# Mutating an antibody Fv against a Streptomyces peptidoglycan binding-like domain

The covered surface of the target, a Streptomyces peptidoglycan binding-like domain-containing protein, was a patch of helix and strand bordered by loops. The binder was an antibody Fv with a heavy chain (HC) and a light chain (LC).

Target: MNPCDDYAAVETAAGTVWLPVCSGTDTTCELRWEHQGPEHKSPAALALQVSLNQCYNQGLTEDGYFGPVTEAALKRVQAQIGAFVDGVYGPFTRDAMLHAGTWGDERIRYNGPGGT

Starting design: VH: EVQLQESGPSLVKPSQTLSLTCSVTGDSYIDTLDSWIRKFPGNKLEYMGYIDFDGDTYYHPSLKSRISITRDTSKNQYYLQLNSVTTEDTATYYCARNTPQYWGQGTSVTVSS VL: DIVLTQSPATLSVTPGDSVSLSCRASQSVSVFLHWYQQKSHESPRLLIKYLTFSLSGIPSRFSGSGSGTDFTLSINSVETEDFGMYFCQQLGDDPYTFGGGTKLEIK

Backbone model:
Amino acid sequence: MNPCDDYAAVETAAGTVWLPVCSGTDTTCELRWEHQGPEHKSPAALALQVSLNQCYNQGLTEDGYFGPVTEAALKRVQAQIGAFVDGVYGPFTRDAMLHAGTWGDERIRYNGPGGT
Amino acid sequence: EVQLQESGPSLVKPSQTLSLTCSVTGDSYIDTLDSWIRKFPGNKLEYMGYIDFDGDTYYHPSLKSRISITRDTSKNQYYLQLNSVTTEDTATYYCARNTPQYWGQGTSVTVSS
Amino acid sequence: DIVLTQSPATLSVTPGDSVSLSCRASQSVSVFLHWYQQKSHESPRLLIKYLTFSLSGIPSRFSGSGSGTDFTLSINSVETEDFGMYFCQQLGDDPYTFGGGTKLEIK
Repeated sequence: MNPCDDYAAVETAAGTVWLPVCSGTDTTCELRWEHQGPEHKSPAALALQVSLNQCYNQGLTEDGYFGPVTEAALKRVQAQIGAFVDGVYGPFTRDAMLHAGTWGDERIRYNGPGGT
Repeated sequence: EVQLQESGPSLVKPSQTLSLTCSVTGDSYIDTLDSWIRKFPGNKLEYMGYIDFDGDTYYHPSLKSRISITRDTSKNQYYLQLNSVTTEDTATYYCARNTPQYWGQGTSVTVSS
Repeated sequence: DIVLTQSPATLSVTPGDSVSLSCRASQSVSVFLHWYQQKSHESPRLLIKYLTFSLSGIPSRFSGSGSGTDFTLSINSVETEDFGMYFCQQLGDDPYTFGGGTKLEIK
């Protein structure tokens, strides 16, 4: 599975949400700390951190680095939402969690490319 | 609600050390980035540096030889020390947290003999 | 250092007008750009973080857009409370830098 390397605005029935993507707009991608490039901020990791903070109060510095603190926060959220607790953001965790909407305090579930 | 407040002298003589304190209340963040930013006369803003939750610091290269940012987590305070000040250090100094999303009210510091 | 050039320096408008404020970076900062509002005798207020993320409590008439080096803050239907200074800030590379600001004032 390709690493997420950016984020995009994605329309859902509940509103527009910011999601990690690869290849411009593909939401089928993954984030793990092994994908962190040397000394580069990742827009995809940033979008995940914003969602973890806004939707799950994880208290992260939104620095665009997917490191041990972000991984630990993701594991806590995965446990909370009933996802597989592996510290890896992928399509299963993507669909199980709420994401930051493009407006205000919105918290929006995506439900995958074909979801509603 | 997170609140930040700067405290310290409003007047410092050239060659002296400027020392400021930021006091934080109402914060429940576990992973914070605590910054100092200043605004010069003429509306120019400068990001001076930060200290993170691990105690690691970053300083603007032009200030690195004379700046120190430290913290006391038991008091929820962090500090700016700027050595060997000149009139060019006259500015409003802000403490700020994270992004920075949360800002103090700012404290005006004049460097003058 | 990455230089952020904001234009125009001053923008005079009537309440109800829609406006665009420009911020141009001397090299790419990816999405690591913030927009702040600062009114007289107040601290900066974060409006938009990371190019496009609106903060809680920020009116929906504010939006951010752009890519890499060219960034825009849009205000649909300016209200009297919106007058003041607007700054962009980059966090894509060290040192972090601010633009020179745009003053939004009543015509």

Numbering ran sequentially along each chain, and residues without an HC or LC label belong to the target. Every structure and binding change here was computed, and none was measured.

Initially, the LC covered strand residues Tyr7 and Trp18, the helix bearing Pro43, Leu46 and Val50, and loop residues including Lys41, Glu62 and Trp103. The HC met Gly59 through Thr61, and Val69. Each mutant was built from and compared with the working design, the best up to that point.

## 1. LC p.Phe32Trp and p.Ser54Ala

LC Phe32, in CDR-L1, packed against Lys41 and Leu46, while LC Ser54, in CDR-L2, grazed Thr102 and Gly104. Changing them to tryptophan and alanine was expected to make little difference, and neither was kept. The larger ring also reached Ser42 and Asp63, and the alanine only skimmed its loop, so broader contact brought no evident gain.

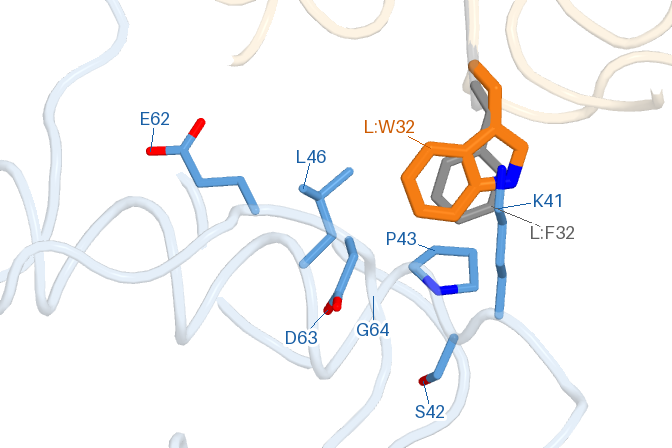
LC p.Phe32Trp near Lys41, Leu46 and Asp63, with the old side chain gray, the new one orange and target residues blue. Only one of the repeated predictions is pictured each time, with dashes for its possible hydrogen bonds; the description keeps to bonds found in a majority of the models.

## 2. HC p.Ile30Asp and LC p.Tyr50Arg

HC Ile30, in CDR-H1, brushed Gln58, Gly59 and Arg76. LC Tyr50, in CDR-L2, packed on Leu46 and Glu62 and hydrogen-bonded to the Glu62 backbone, while its own backbone bonded to Tyr7. Introducing both charges was expected to hurt binding, and the mutant was dropped. It could not be placed reliably. Arginine may have suited Leu46 poorly, though the aspartate could have contributed.

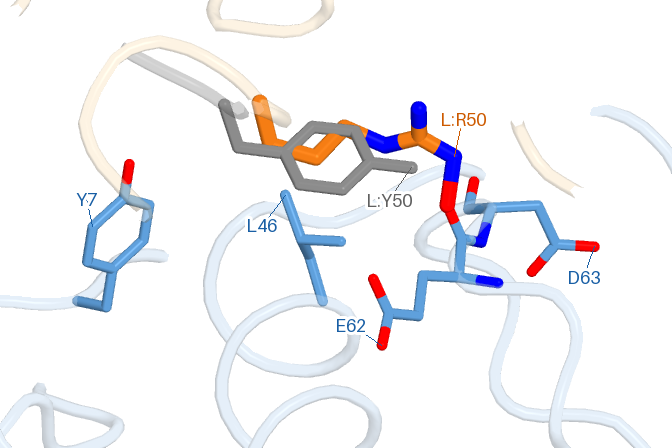
LC p.Tyr50Arg with Tyr7, Leu46 and Glu62.

## 3. LC p.Leu91Ile and p.Tyr96Met

Both mutations lay in CDR-L3, where the LC Leu91 backbone hydrogen-bonded to Lys41 and LC Tyr96 just reached the same lysine. The pair was expected to hurt and was discarded. No dependable complex emerged. Branching near the backbone or losing a ring might have reshaped the loop.

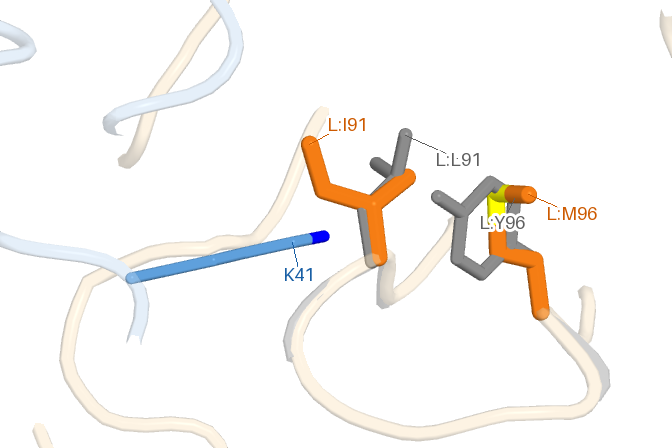
LC p.Leu91Ile and p.Tyr96Met beside Lys41.

## 4. LC p.Lys49Leu and p.Tyr50Trp

Framework residue LC Lys49 formed a salt bridge with Glu62, next to LC Tyr50 on Leu46 and Glu62. Leucine and tryptophan here were expected to hurt, so the starting design remained. The binding geometry was uncertain. The mutant lacked both the charge and the hydroxyl that had engaged Glu62, and either loss could have mattered.

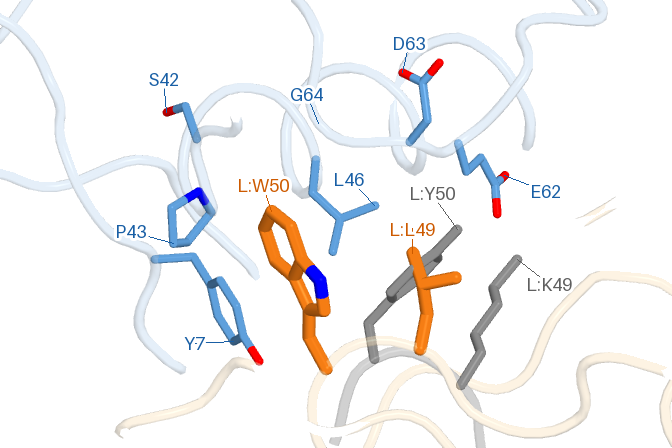
LC p.Tyr50Trp and p.Lys49Leu near Tyr7, Leu46 and Glu62.

## 5. LC p.Phe32Trp and p.Gly92Tyr

Tryptophan again replaced LC Phe32 on Lys41 and Leu46, now alongside tyrosine at LC Gly92, a CDR-L3 residue with only glancing contact to Lys41. This combination was expected to help and became the working design. LC Trp32 kept the old packing, added Asp63 and Gly64, and hydrogen-bonded to the Glu62 backbone, which phenylalanine cannot do. LC Tyr92 packed on Lys41, plausibly because a flat ring suits the lysine's long hydrocarbon stem.

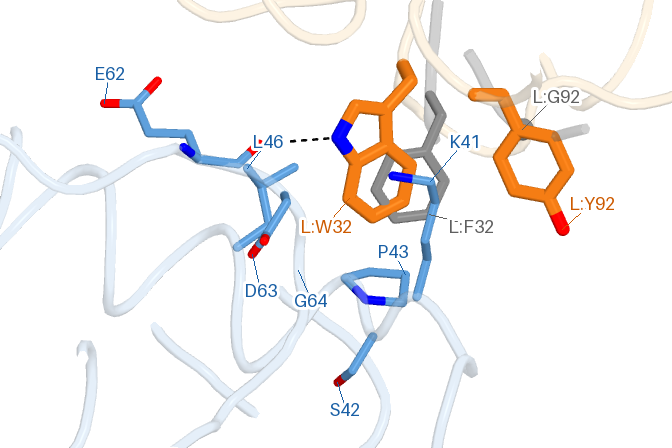
LC p.Phe32Trp and p.Gly92Tyr among Lys41, Leu46 and Glu62 through Gly64.

## 6. LC p.Tyr92Gly

This mutation removed the ring resting on Lys41 while leaving LC Trp32 in place. The reversion was expected to hurt, and tyrosine stayed. Glycine hardly reached Lys41, and packing was also lost between LC Tyr50 and Val50 and between LC Ser56 and Asp105. This isolated a contribution from LC Tyr92, which may have steadied the wider interface.

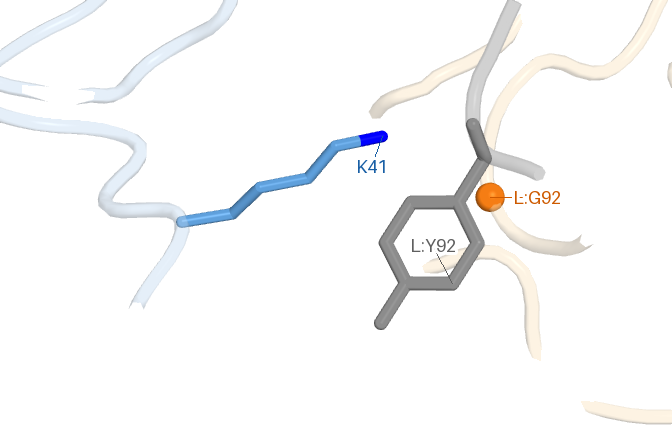
LC p.Tyr92Gly beside Lys41.

## 7. HC p.Asp31Asn and LC p.Trp32Asp

In the working design, HC Asp31 of CDR-H1 lay against Gly59, Leu60 and Val69, and LC Trp32 spanned Lys41, Leu46 and Glu62 through Gly64. Mutating both was expected to hurt severely, and neither was retained. No trustworthy pose resulted. Trading a broad ring for a small acid near Glu62 and Asp63 seemed the likelier cause, but was not tested alone.

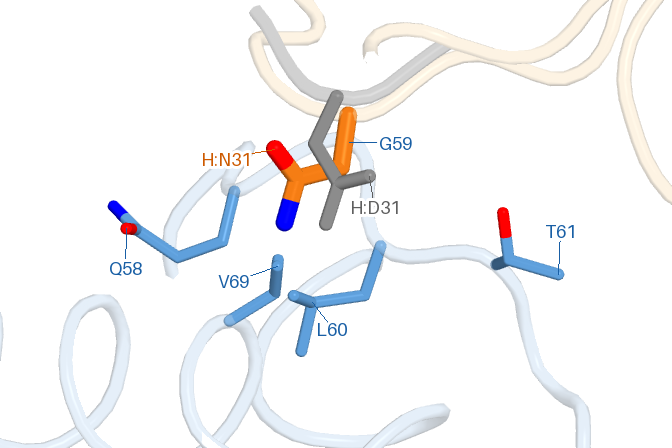
HC p.Asp31Asn, laid onto the earlier design's pose, with Gly59, Leu60, Thr61 and Val69.

## 8. HC p.Thr32Val and p.Phe53Leu

HC Thr32, in CDR-H1, had no persistent target contact, whereas HC Phe53, in CDR-H2, packed on Val69. Together the mutations were expected to help, and both entered the working design. HC Val32 settled against Gly59, Leu60 and Thr61, HC Leu33 lost its packing on Thr61, and HC Leu53 merely grazed Gly59. Swapping a hydroxyl for a methyl may have favored packing on this loop, although the credit could not be divided.

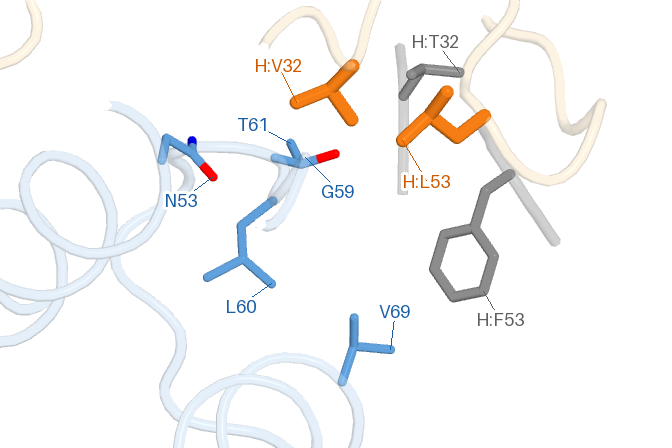
HC p.Thr32Val and p.Phe53Leu near Gly59 through Thr61 and Val69.

## 9. LC p.Tyr92Ser

Serine replaced the ring that packed on Lys41. It was expected to hurt greatly and was rejected. LC Ser92 scarcely met the lysine, and LC Trp32 and LC Tyr50 lost their hydrogen bonds to Glu62, despite new HC contacts along Gly59 through Thr61. A hydroxyl without the ring apparently could not support this region.

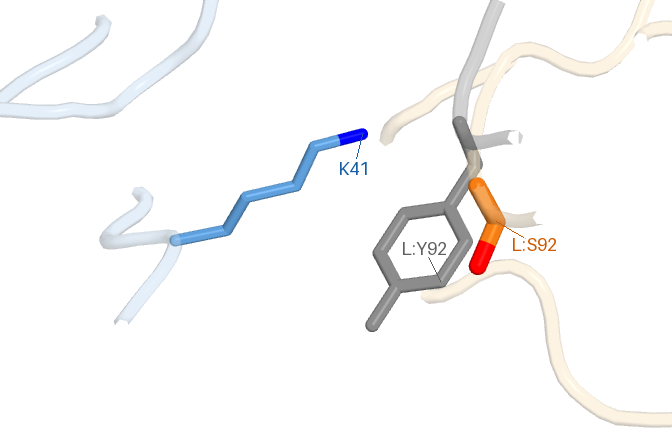
LC p.Tyr92Ser beside Lys41.

## 10. LC p.Tyr50Ile

LC Tyr50 now packed on Leu46, Val50 and Glu62, with hydrogen bonds to Glu62 and, through its backbone, Tyr7. Isoleucine alone was expected to hurt substantially, so tyrosine remained. The mutant had no convincing pose. Hydrophobicity seemed insufficient without tyrosine's shape and polar tip.

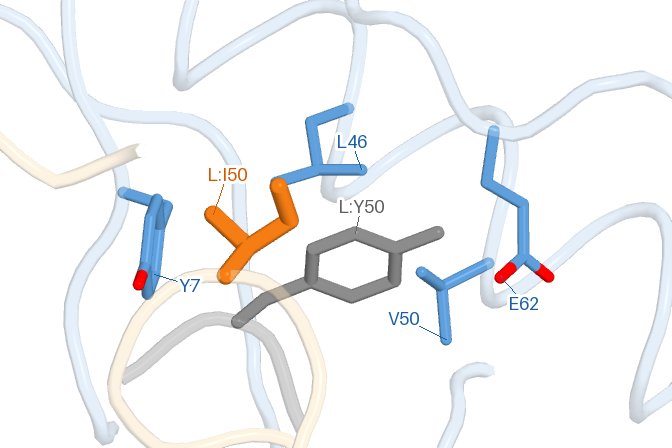
LC p.Tyr50Ile with Tyr7, Leu46, Val50 and Glu62.

## 11. LC p.Ser30Ala and p.Leu91Pro

LC Ser30, in CDR-L1, lightly touched Pro43, and LC Leu91 by now only brushed Lys41. Alanine and proline were expected to hurt, and the working design stood. Neither new residue held a target contact. Such faint losses explained little, though proline may have distorted CDR-L3 beside LC Tyr92.

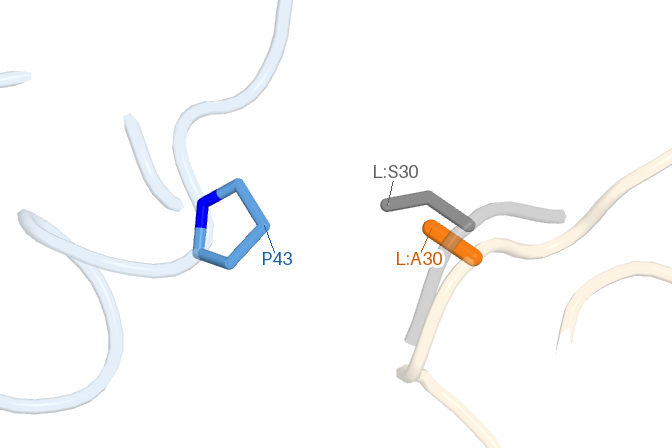
LC p.Ser30Ala beside Pro43.

## 12. LC p.Lys49Arg and p.Phe53Val

LC Lys49 now only skirted Val50 and Glu62, while LC Phe53, in CDR-L2, covered Tyr7, Trp18 and Val50. The mutant was expected neither to help nor to hurt appreciably and was not adopted. LC Arg49 hydrogen-bonded to Gln54, and LC Val53 packed on Trp18 and Thr102, but LC Thr52 left Trp18 and LC Ser56 left Asp105. Gains and losses may have canceled.

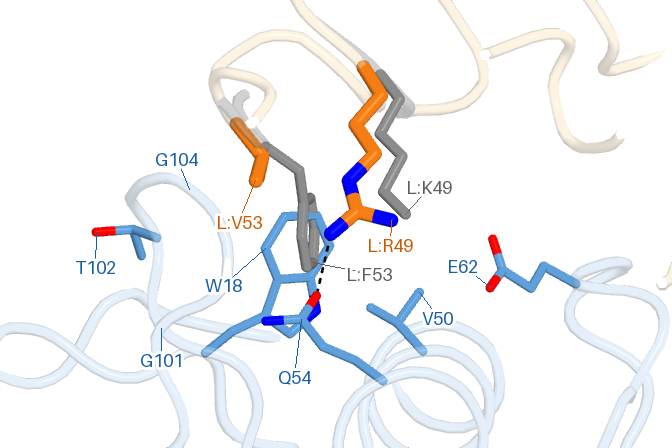
LC p.Phe53Val and p.Lys49Arg near Trp18, Val50, Gln54 and Thr102.

## 13. HC p.Leu53Tyr

An aromatic ring returned at HC Leu53, which had been grazing Gly59. The change was expected to hurt, and leucine stayed. HC Tyr53 packed on Val69, as the original phenylalanine had. That contact did not explain the decline, but the position seemed to prefer the smaller side chain.

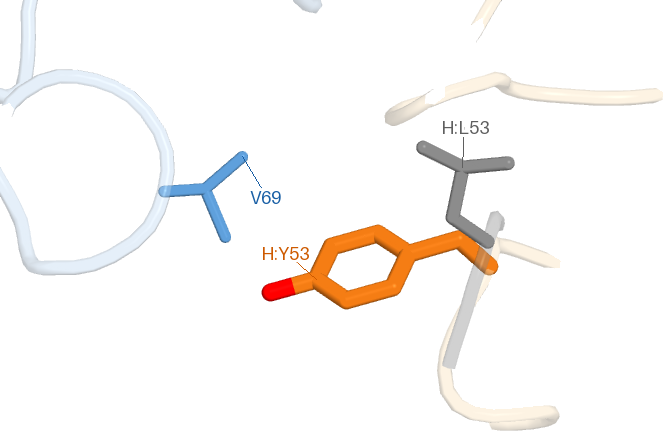
HC p.Leu53Tyr beside Val69, with the old binder laid onto the new pose.

## 14. LC p.Tyr50Glu

Glutamate replaced the tyrosine lying across Leu46, Val50 and Glu62. This was expected to hurt heavily and was not carried forward. Its placement on the target was unresolved. Repulsion from Glu62 was plausible, but because uncharged isoleucine had also fared badly, losing tyrosine itself was the simpler explanation.

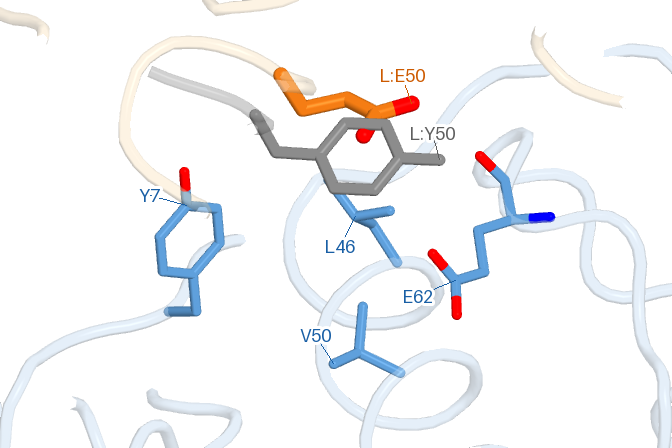
LC p.Tyr50Glu with Tyr7, Leu46, Val50 and Glu62.

## 15. LC p.Leu51Glu and p.Tyr92Trp

LC Leu51, in CDR-L2, made marginal contact with Tyr7, and LC Tyr92 rested on Lys41. The two mutations were expected to hurt markedly and were set aside. LC Trp92 still packed on Lys41 and added a backbone hydrogen bond to it, while LC Glu51 stayed marginal. However, LC Trp32 gained contact with Pro43 and lost its bond to the Glu62 backbone. The bulkier ring may have shifted it, or the new charge may have been unfavorable.

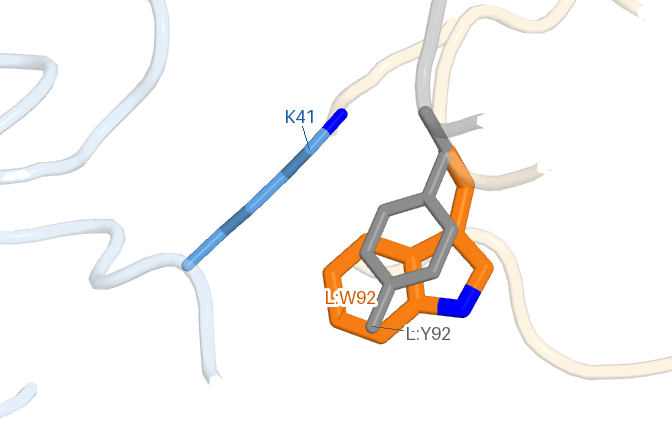
LC p.Tyr92Trp beside Lys41.

## 16. LC p.Ser54Tyr

Tyrosine replaced LC Ser54, which only skimmed Thr102 and Gly104. This single mutation was expected to help and joined the working design. LC Tyr54 packed on Trp103 and formed backbone-to-backbone hydrogen bonds with Thr102 and Gly104, while LC Ser56 and LC Ser60 lost packing on Asp105 and Trp103, respectively. Ring contact probably drew the backbones together, something the earlier alanine had not done.

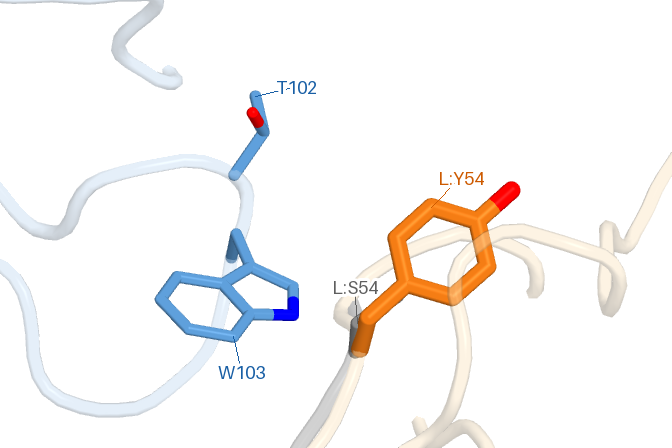
LC p.Ser54Tyr with Thr102 and Trp103.

## 17. LC p.Trp32Tyr and p.Tyr92His

Both rings on Lys41 were made smaller, including LC Trp32, which also reached Leu46 and Glu62 through Gly64. The mutant was expected to hurt considerably and was abandoned. LC Tyr32 retained only Lys41 and Leu46, LC His92 traded packing on Lys41 for a backbone hydrogen bond, and LC Tyr50 lost its bond to Glu62. New bonds from HC Asp31 and LC Leu91 apparently did not compensate. As with the serine and tryptophan mutants at LC position 92, weaker predicted binding accompanied lost hydrogen bonding to Glu62.

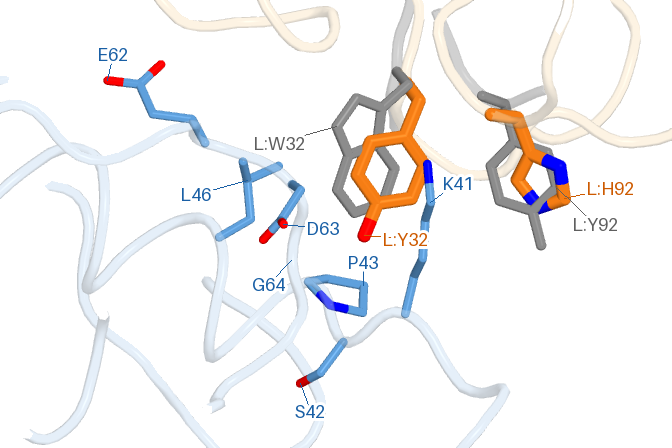
LC p.Trp32Tyr and p.Tyr92His among Lys41, Leu46 and Glu62 through Gly64.

## 18. LC p.Leu51Ile and p.Leu55Met

In CDR-L2, LC Leu51 no longer had a stable target contact, and LC Leu55 just brushed Gly104. These conservative mutations were expected to help, and both were kept. LC Ile51 remained out of contact, LC Met55 stayed peripheral, and the LC Tyr50 backbone lost its bond to Tyr7. The contacts did not account for the gain.

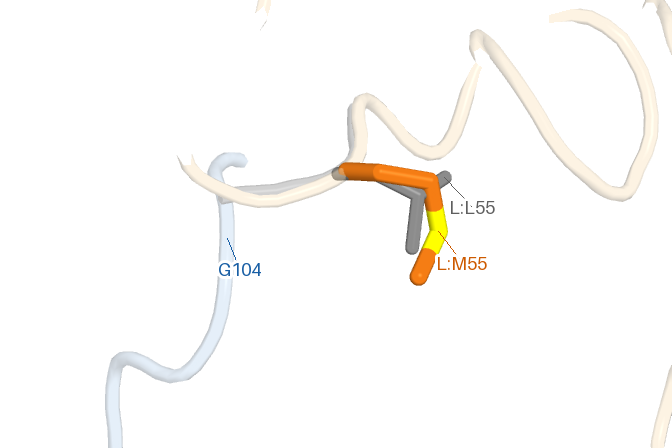
LC p.Leu55Met beside Gly104.

## What the target favored

Mutant 18 was the best design overall, with a confidently modelled interface and far better predicted binding than the start. It carried HC p.Thr32Val and p.Phe53Leu, plus LC p.Phe32Trp, p.Leu51Ile, p.Ser54Tyr, p.Leu55Met and p.Gly92Tyr.

Final design: VH: EVQLQESGPSLVKPSQTLSLTCSVTGDSYIDVLDSWIRKFPGNKLEYMGYIDLDGDTYYHPSLKSRISITRDTSKNQYYLQLNSVTTEDTATYYCARNTPQYWGQGTSVTVSS VL: DIVLTQSPATLSVTPGDSVSLSCRASQSVSVWLHWYQQKSHESPRLLIKYITFYMSGIPSRFSGSGSGTDFTLSINSVETEDFGMYFCQQLYDDPYTFGGGTKLEIK

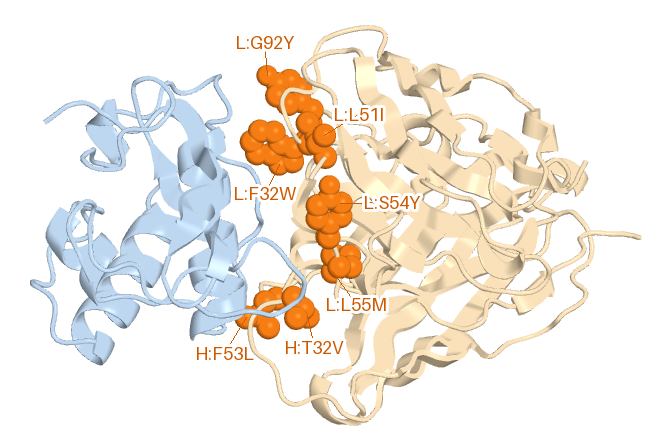
The final complex, with the target pale blue, the binder pale orange and side chains that differ from the start as orange spheres.

The predictions favored an interface carried by LC aromatic residues. LC Tyr50 covered Leu46 and Val50 while hydrogen-bonding to Glu62, LC Tyr92 packed on Lys41, and LC Tyr54 met Trp103 with its backbone bonded to Gly104. LC Trp32 linked Lys41 and Leu46 to the Glu62 loop, although its benefit was never isolated. LC Phe53 covered Tyr7, Trp18 and Val50, but valine was tolerated there alongside LC Arg49.

At the margins, the predictions favored nonpolar side chains, adopted in pairs: HC Val32 with HC Leu53, and LC Ile51 with LC Met55. The only firm HC contact in the final complex was HC Ile30 on Gln58.

The predictions argued against replacing LC Tyr50, shrinking LC Tyr92 or putting tyrosine at HC position 53. On evidence from paired mutations only, they also disfavored acid at LC positions 32 and 51 and changes to LC Leu91. Extra contacts elsewhere did not make up for disturbing the rings around Lys41, Leu46 and Glu62.